Scientist: The target is a transcriptional regulator with an XRE-family HTH domain, from Micrococcaceae.

Target sequence, possibly one domain of the protein: MRLKSAETMRALMRQENLSIGALATDAKCSKGFISHLLAGRRTSCTAGLAARICQVLGVPLTVLFEMARPVDPDALTRLRKLNRLPHREPR

Starting nanobody, numbered sequentially along the chain: QVQLVESGGGLVQAGGSLRLSCAASGFTSSNAVFHWYRQAPGKEREWVAAIHLSRSGTHYADSVKGRFTISRDNAKNTVYLQMNSLKPEDTAVYYCNVSFLDESGLLEQYWGQGTQVTVSA

Predicted starting complex, target first:
């Protein structure tokens, strides 16, 4: 997953009054990773981390992330599952 | 088991108002986010609004900003969508959705059955 806009992510963090440290704790990743995303030093992350960040910020995945250029067919398959809205209850 | 029950749909004339309710049961996660989605016939399901269970933040699709308001009553475990200045293009089945992270950090989602909203010209 590629972050669409660090500015949008910062704006959502300000709205939720979330520090880099608080977001990292709740999304189960390092503060350094969040800091690098916000600074533009890193523009991509796993689909799982993207989902966790969006869940903490209270927005759908597509508000912050888009599909990155695939370098791994299994990653593309996972992204399709995460981007589809379920029509049924998850298992 | 997680259950979501929507209500409050109906037929209304353009410019009118409706209030949708989503009564939730069977979950206790503090990281939960409630969403409203809608799906018009022949179209893809569209996100409308979101509210975090434990935070006061609310978020809206551009198409409904200023007209729709999402809110919650934590004592009743119920989420509302106040829809004002309704337009014919708001006609859809409206679905409540709740999402939360399990202990392993995997996203779980649950859907209601939907409630029909019809806005006549």
């Amino acid at each position: 997953m590629r972050l669409k806009s660090a500015e949008t992510m910062r704006a959502l963090m300000r709205q939720e009054n979330l520090s880099i440290g608080a977001l990292a704790t709740d999304a189960k990743c390092s503060k350094g990773f969040i800091s690098h995303l916000l600074a533009g030093r890193r523009t991509s992350c796993t689909a799982g981390l993207a989902a966790r960040i969006c869940q903490v910020l209270g927005v759908p995945l597509t508000v912050l992330f888009e599909m990155a250029r695939p370098v791994d067919p299994d990653a593309l398959t996972r992204l399709r599952k995460l981007n589809r809205l379920p029509h049924r209850e998850p298992r | 088991q997680v259950q979501l029950v929507e209500s409050g749909g109906g037929l209304v004339q353009a410019g009118g108002s409706l209030r949708l309710s989503c009564a939730a049961s069977g979950f206790t996660s503090s990281n939960a986010v409630f969403h409203w989605y809608r799906q018009a016939p022949g179209k893809e399901r569209e996100w409308v609004a979101a509210i975090h269970l434990s935070r006061s933040g609310t978020h809206y699709a551009d198409s409904v900003k200023g007209r729709f308001t999402i809110s919650r009553d934590n004592a009743k475990n119920t989420v509302y969508l106040q829809m004002n200045s309704l337009k014919p293009e708001d006609t859809a089945v409206y679905y409540c959705n709740v999402s939360f992270l399990d202990e392993s950090g995997l996203l779980e989602q649950y859907w209601g059955q939907g409630t029909q909203v019809t806005v006549s010209a």

Colleague: All structures and outcomes here are computed predictions, and no binding has been measured.

Scientist: The first step pairs F100W with E103S in the binder's CDR3. F100 grazes target Q55, and E103 has a backbone hydrogen bond to target K28. What happens?

Colleague: Predicted affinity holds steady, so the starting design remains the parent, the best so far. W100 also just grazes Q55, and S103 loses the bond to K28. Binder R55 gains one to the backbone of target V56, which may compensate.

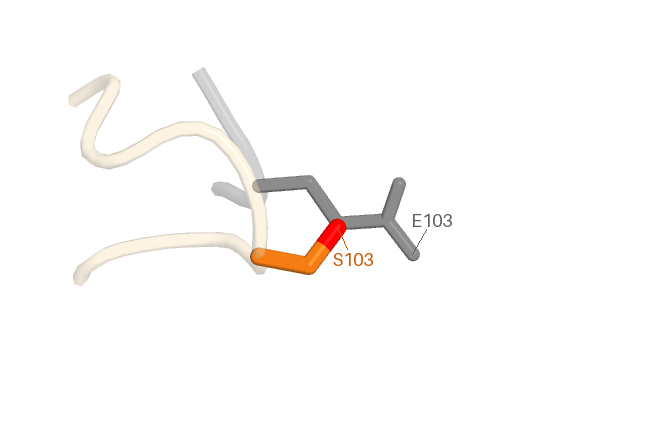
E103S, with no target residue near enough to draw; close-ups show the old side chain gray, the new one orange and any target residues blue. Dashes in these pictures mark polar contacts in a single prediction; a bond that most other predictions lack is treated as absent in the text.

Scientist: Suppose F100W comes with N31G instead. In CDR1, N31 makes a backbone hydrogen bond to target Q55.

Colleague: The pair is predicted to leave binding about the same, and neither is kept. G31 retains the bond, which needs no side chain, while the larger ring of W100 still hardly reaches Q55.

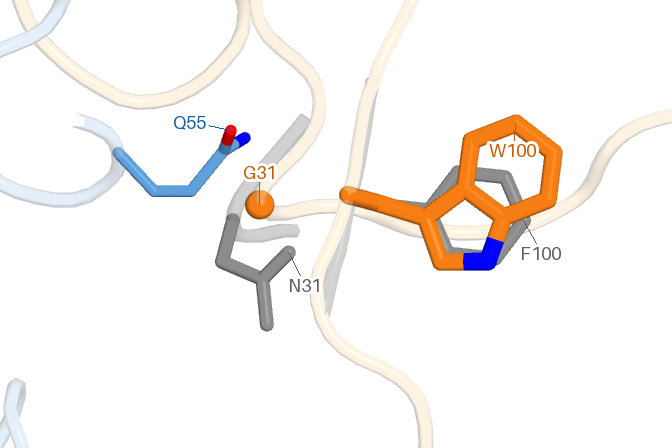
N31G and F100W, with target Q55.

Scientist: What about D102A? This CDR3 aspartate has no steady contact with the target.

Colleague: Predicted affinity hardly moves, so the parent stays. A102 only brushes target K28, and the lost charge apparently matters little here.

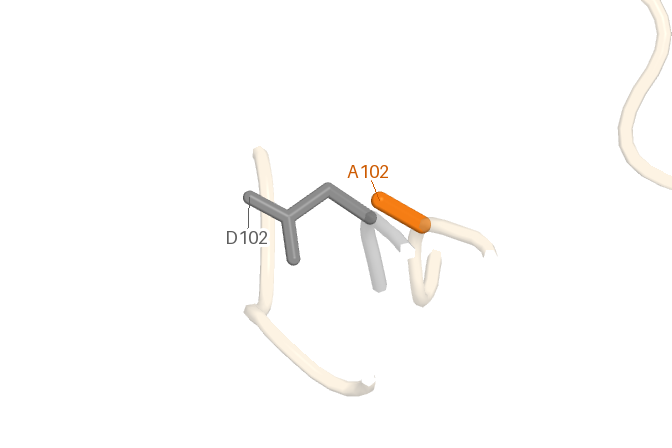
D102A, with no target residue near enough to draw.

Scientist: Further along CDR3, G105 lightly touches target K28 and R52. How does G105M fare?

Colleague: It is predicted to improve binding and becomes the parent. M105 rests against both K28 and R52. Lysine and arginine carry hydrocarbon stretches beneath their charged tips, and a flexible, nonpolar methionine probably covers surface there that glycine leaves bare.

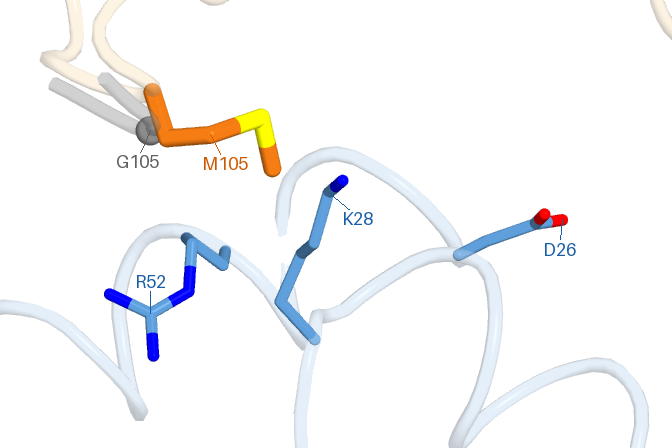
G105M, with target D26, K28 and R52.

Scientist: In CDR2, T58 makes a backbone hydrogen bond to target Q15. And T58S?

Colleague: Predicted binding is essentially unchanged, and we keep threonine. S58 preserves the bond, and binder H59 now leans on Q15. The threonine's methyl group seems dispensable.

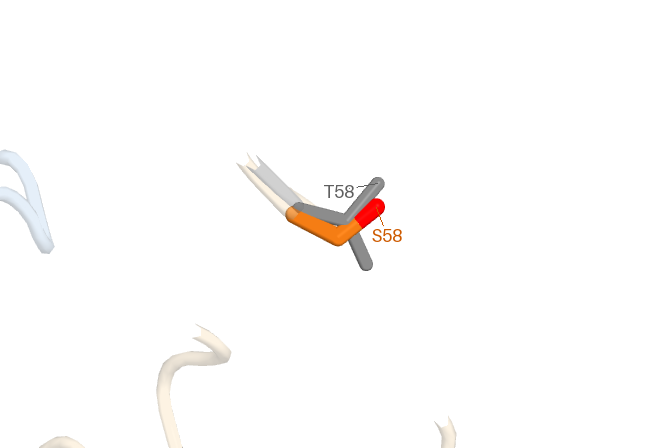
T58S, with no target residue near enough to draw.

Scientist: L101 in CDR3 lies against target R52 and Q55. What does L101N do?

Colleague: Predicted affinity falls sharply, so leucine stays. N101 loses R52 and only skims Q55. Asparagine is similar in size but polar, which suggests that this stretch of target helix favors a nonpolar partner despite its own polar residues.

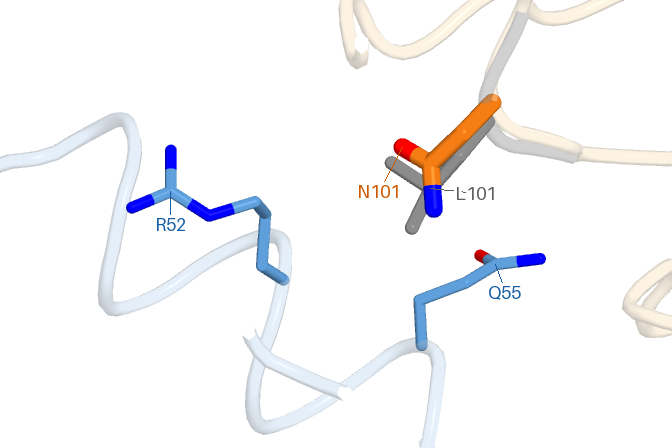
L101N, with target R52 and Q55.

Scientist: In the parent, CDR2's R55 packs against target E16 and L18 and hydrogen-bonds to the backbone of target V56. How about R55Y?

Colleague: That replacement is predicted to impair binding and is dropped. Y55 sits against L18 and V56 and hydrogen-bonds to target D26, but gives up the E16 contact and the backbone bond. With the acidic E16 and D26 nearby, losing the positive charge may be costly.

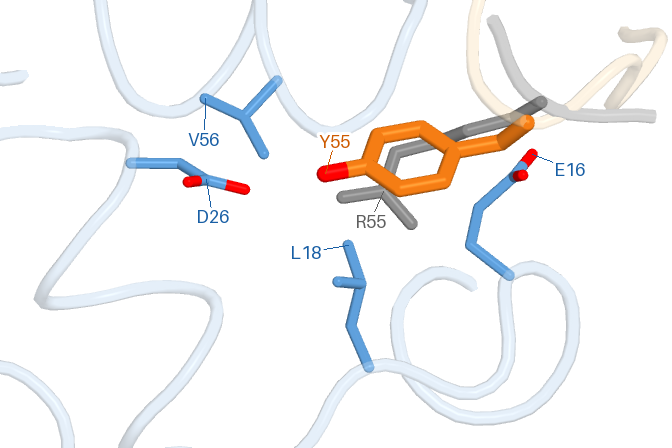
R55Y, with the old binder laid onto the new pose and target E16, L18, D26 and V56.

Scientist: And R55E, replacing the same arginine beside target E16, L18 and V56?

Colleague: Predicted affinity falls steeply, and arginine remains. The variant has no reliable pose from which to read contacts. Repulsion from target E16 and D26 is plausible, and fits the order here: positive does best, neutral worse and negative worst.

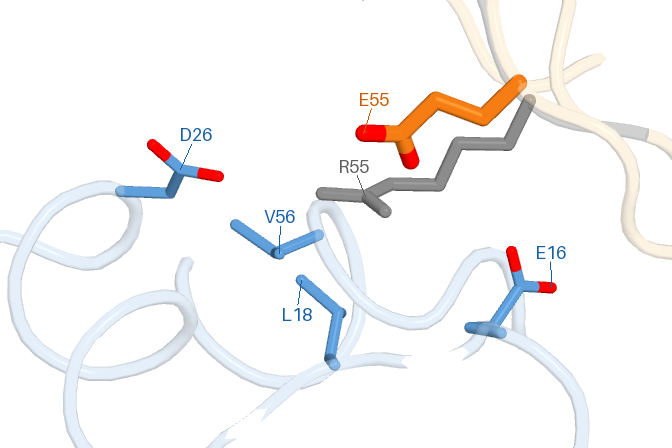
R55E laid onto the earlier design's pose, with target E16, L18, D26 and V56.

Scientist: This step combines V33I and L101I. CDR1's V33 contacts target Q55 and G58, while L101 contacts target R52 and Q55.

Colleague: Together they are predicted to impair binding severely, so both are discarded. The placement of the binder becomes uncertain. An added carbon at 33 or shifted branching at 101 could spoil a close fit, but neither can be singled out.

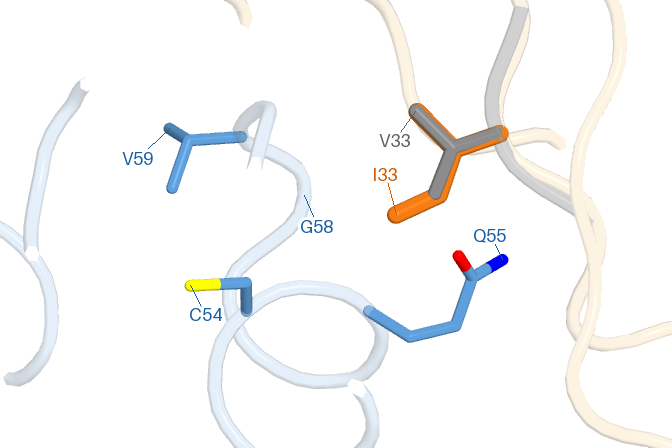
V33I, with the variant laid onto the earlier design's pose and target C54, Q55, G58 and V59.

Scientist: What if that leucine against target R52 and Q55 changes alone, as L101F?

Colleague: Predicted affinity falls, though less than with asparagine, and the parent stands. F101 keeps both contacts and reaches target A51, while binder E44 gains a salt bridge to target R84. These additions don't explain the loss. Perhaps the site prefers leucine's shape as well as its nonpolar character.

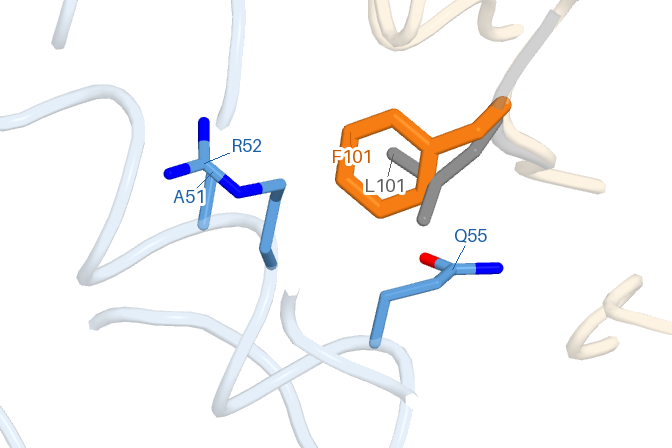
L101F, with the old binder laid onto the new pose and target A51, R52 and Q55.

Scientist: CDR3's S99 hydrogen-bonds to target Q55, with a backbone bond as well. What comes of S99Y?

Colleague: A large fall in predicted affinity, so serine is retained. No dependable pose emerges. Tyrosine also has a hydroxyl, but at the end of a bulky ring that probably cannot fit where serine meets Q55.

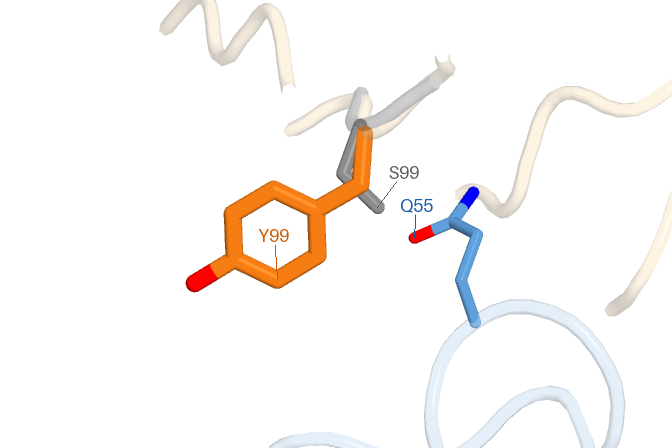
S99Y laid onto the earlier design's pose, with target Q55.

Scientist: Now take N31G by itself, at the position with a backbone bond to target Q55.

Colleague: Predicted affinity rises, making this the parent. G31 keeps the bond. Binder H35 gains packing against target V59, and binder H59 against target Q15 and E16. Meanwhile, binder H52 loses its bond to Q55's backbone, and binder R55 leaves target L18.

Glycine's flexibility may let the binder settle differently. The earlier step with N31G was neutral, but it included F100W and lacked M105, so the benefit may depend on context.

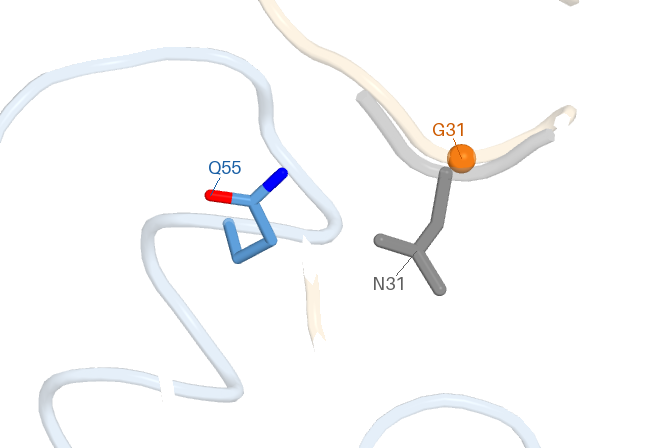
N31G, with target Q55.

Scientist: The binder's G57, in CDR2, just brushes target E16. What follows from G57L?

Colleague: It is predicted to impair binding greatly, and glycine stays. The leucine presses against E16, and binder R55 gains a salt bridge to target D26. However, binder H59 loses its hydrogen bond to E16 and its packing on target Q15. Nonpolar bulk beside the carboxylate likely disrupts that polar arrangement.

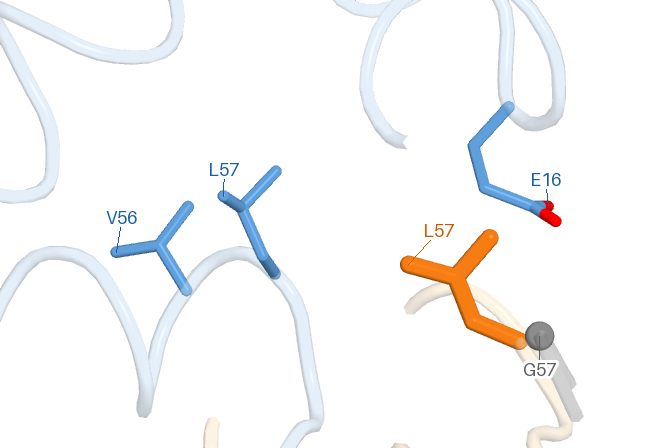
G57L, with target E16, V56 and L57.

Scientist: Consider G57S, at that same glycine near target E16, together with F34L. CDR1's F34 has no lasting target contact.

Colleague: This pair is predicted to improve binding, and both replacements enter the parent. S57 hydrogen-bonds to E16, while L34 still makes no steady contact. A small hydroxyl side chain plausibly suits the carboxylate better than leucine does. Still, F34L could act within the nanobody, so the credit belongs to the pair.

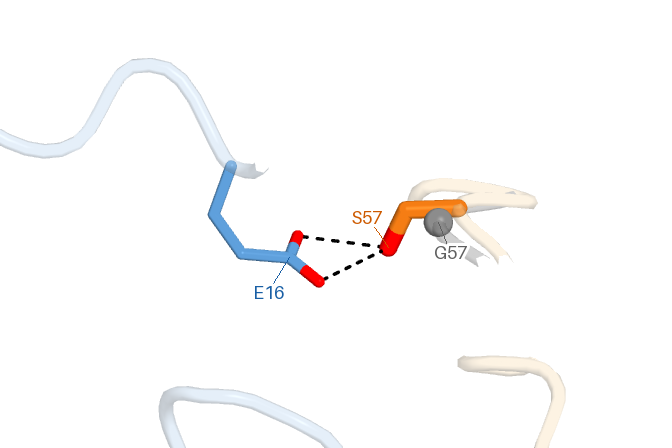
G57S, with the old binder laid onto the new pose and target E16.

Scientist: A50 in CDR2 makes only faint contact with target G58. What about A50N?

Colleague: Predicted affinity falls a long way, so we keep alanine. N50 and binder H59 both form hydrogen bonds to G58's backbone, and binder R55 packs on target E16. But binder V33 loses its packing on G58, and binder H35 and W47 lose theirs on target P60 and V63, respectively. The larger, polar side chain seems to gain its bond at the expense of the surrounding fit.

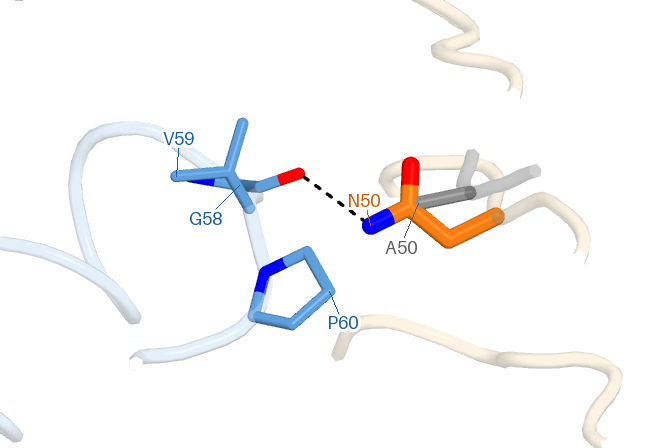
A50N, with target G58, V59 and P60.

Scientist: And L53R? That CDR2 leucine has no consistent target contact.

Colleague: The replacement is predicted to impair binding and isn't carried forward. R53 makes no steady contact either, so the contacts offer no explanation.

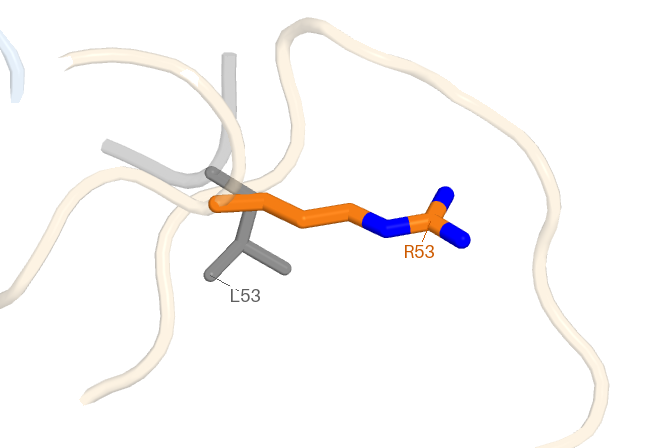
L53R, with no target residue near enough to draw.

Scientist: CDR2's H52 now only skims target Q55, V56 and G58. How does H52F compare?

Colleague: Predicted affinity stays level, and the parent is unchanged. F52 nestles against target E16, L57 and G58, but binder R55 loses its bond to V56's backbone. The gain and loss may cancel.

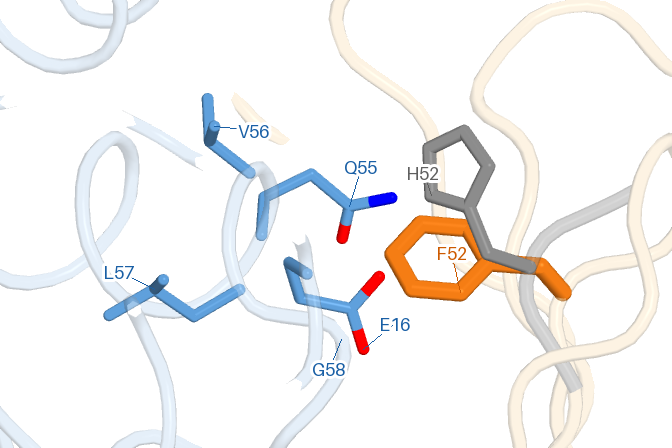
H52F, with target E16, Q55, V56, L57 and G58.

Scientist: What does S56G do? This CDR2 serine has no stable contact with the target.

Colleague: It makes no appreciable difference to predicted binding, so serine stays. G56 finds no steady partner either, suggesting that the interface asks little of this side chain.

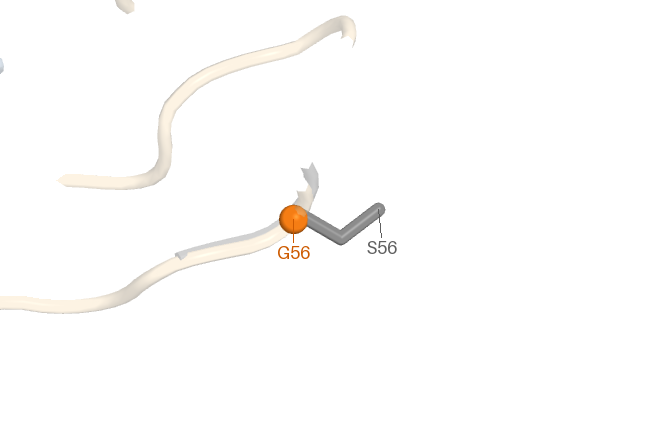
S56G, with no target residue near enough to draw.

Scientist: Which design comes out best overall?

Colleague: The one carrying N31G, F34L, G57S and G105M. Its predicted binding is far better than the starting design's, and its interface is modelled with confidence.

Final sequence: QVQLVESGGGLVQAGGSLRLSCAASGFTSSGAVLHWYRQAPGKEREWVAAIHLSRSSTHYADSVKGRFTISRDNAKNTVYLQMNSLKPEDTAVYYCNVSFLDESMLLEQYWGQGTQVTVSA

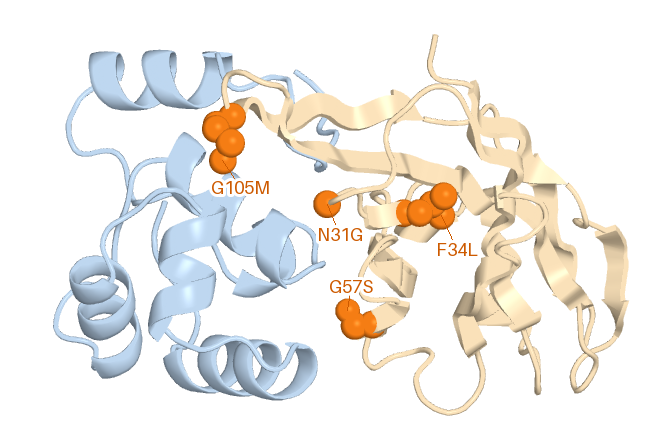
The whole final complex, with the target pale blue, the binder pale orange and side chains that differ from the start as orange spheres.

Scientist: So what does this target want from a binder?

Colleague: Around target Q55, the predictions favor small residues that hydrogen-bond, binder G31 and S99. Beside them, they favor nonpolar side chains: binder L101 against target R52 and Q55, M105 against K28 and R52, and L107 against A51 and Q55.

Target E16 is best met by positive and polar groups. Binder R55 forms a salt bridge to it, and binder S57 and H59 supply hydrogen bonds. Over target G58, V59, P60 and V63, the predictions favor close packing by binder V33, H35 and W47, with a small alanine at 50.

In the binder, they argue against removing or reversing the charge at 55, bulk at 57 or 99, asparagine at 50, arginine at 53, and trading L101 for a polar or aromatic side chain. A new contact is not enough if it displaces those its neighbors already make.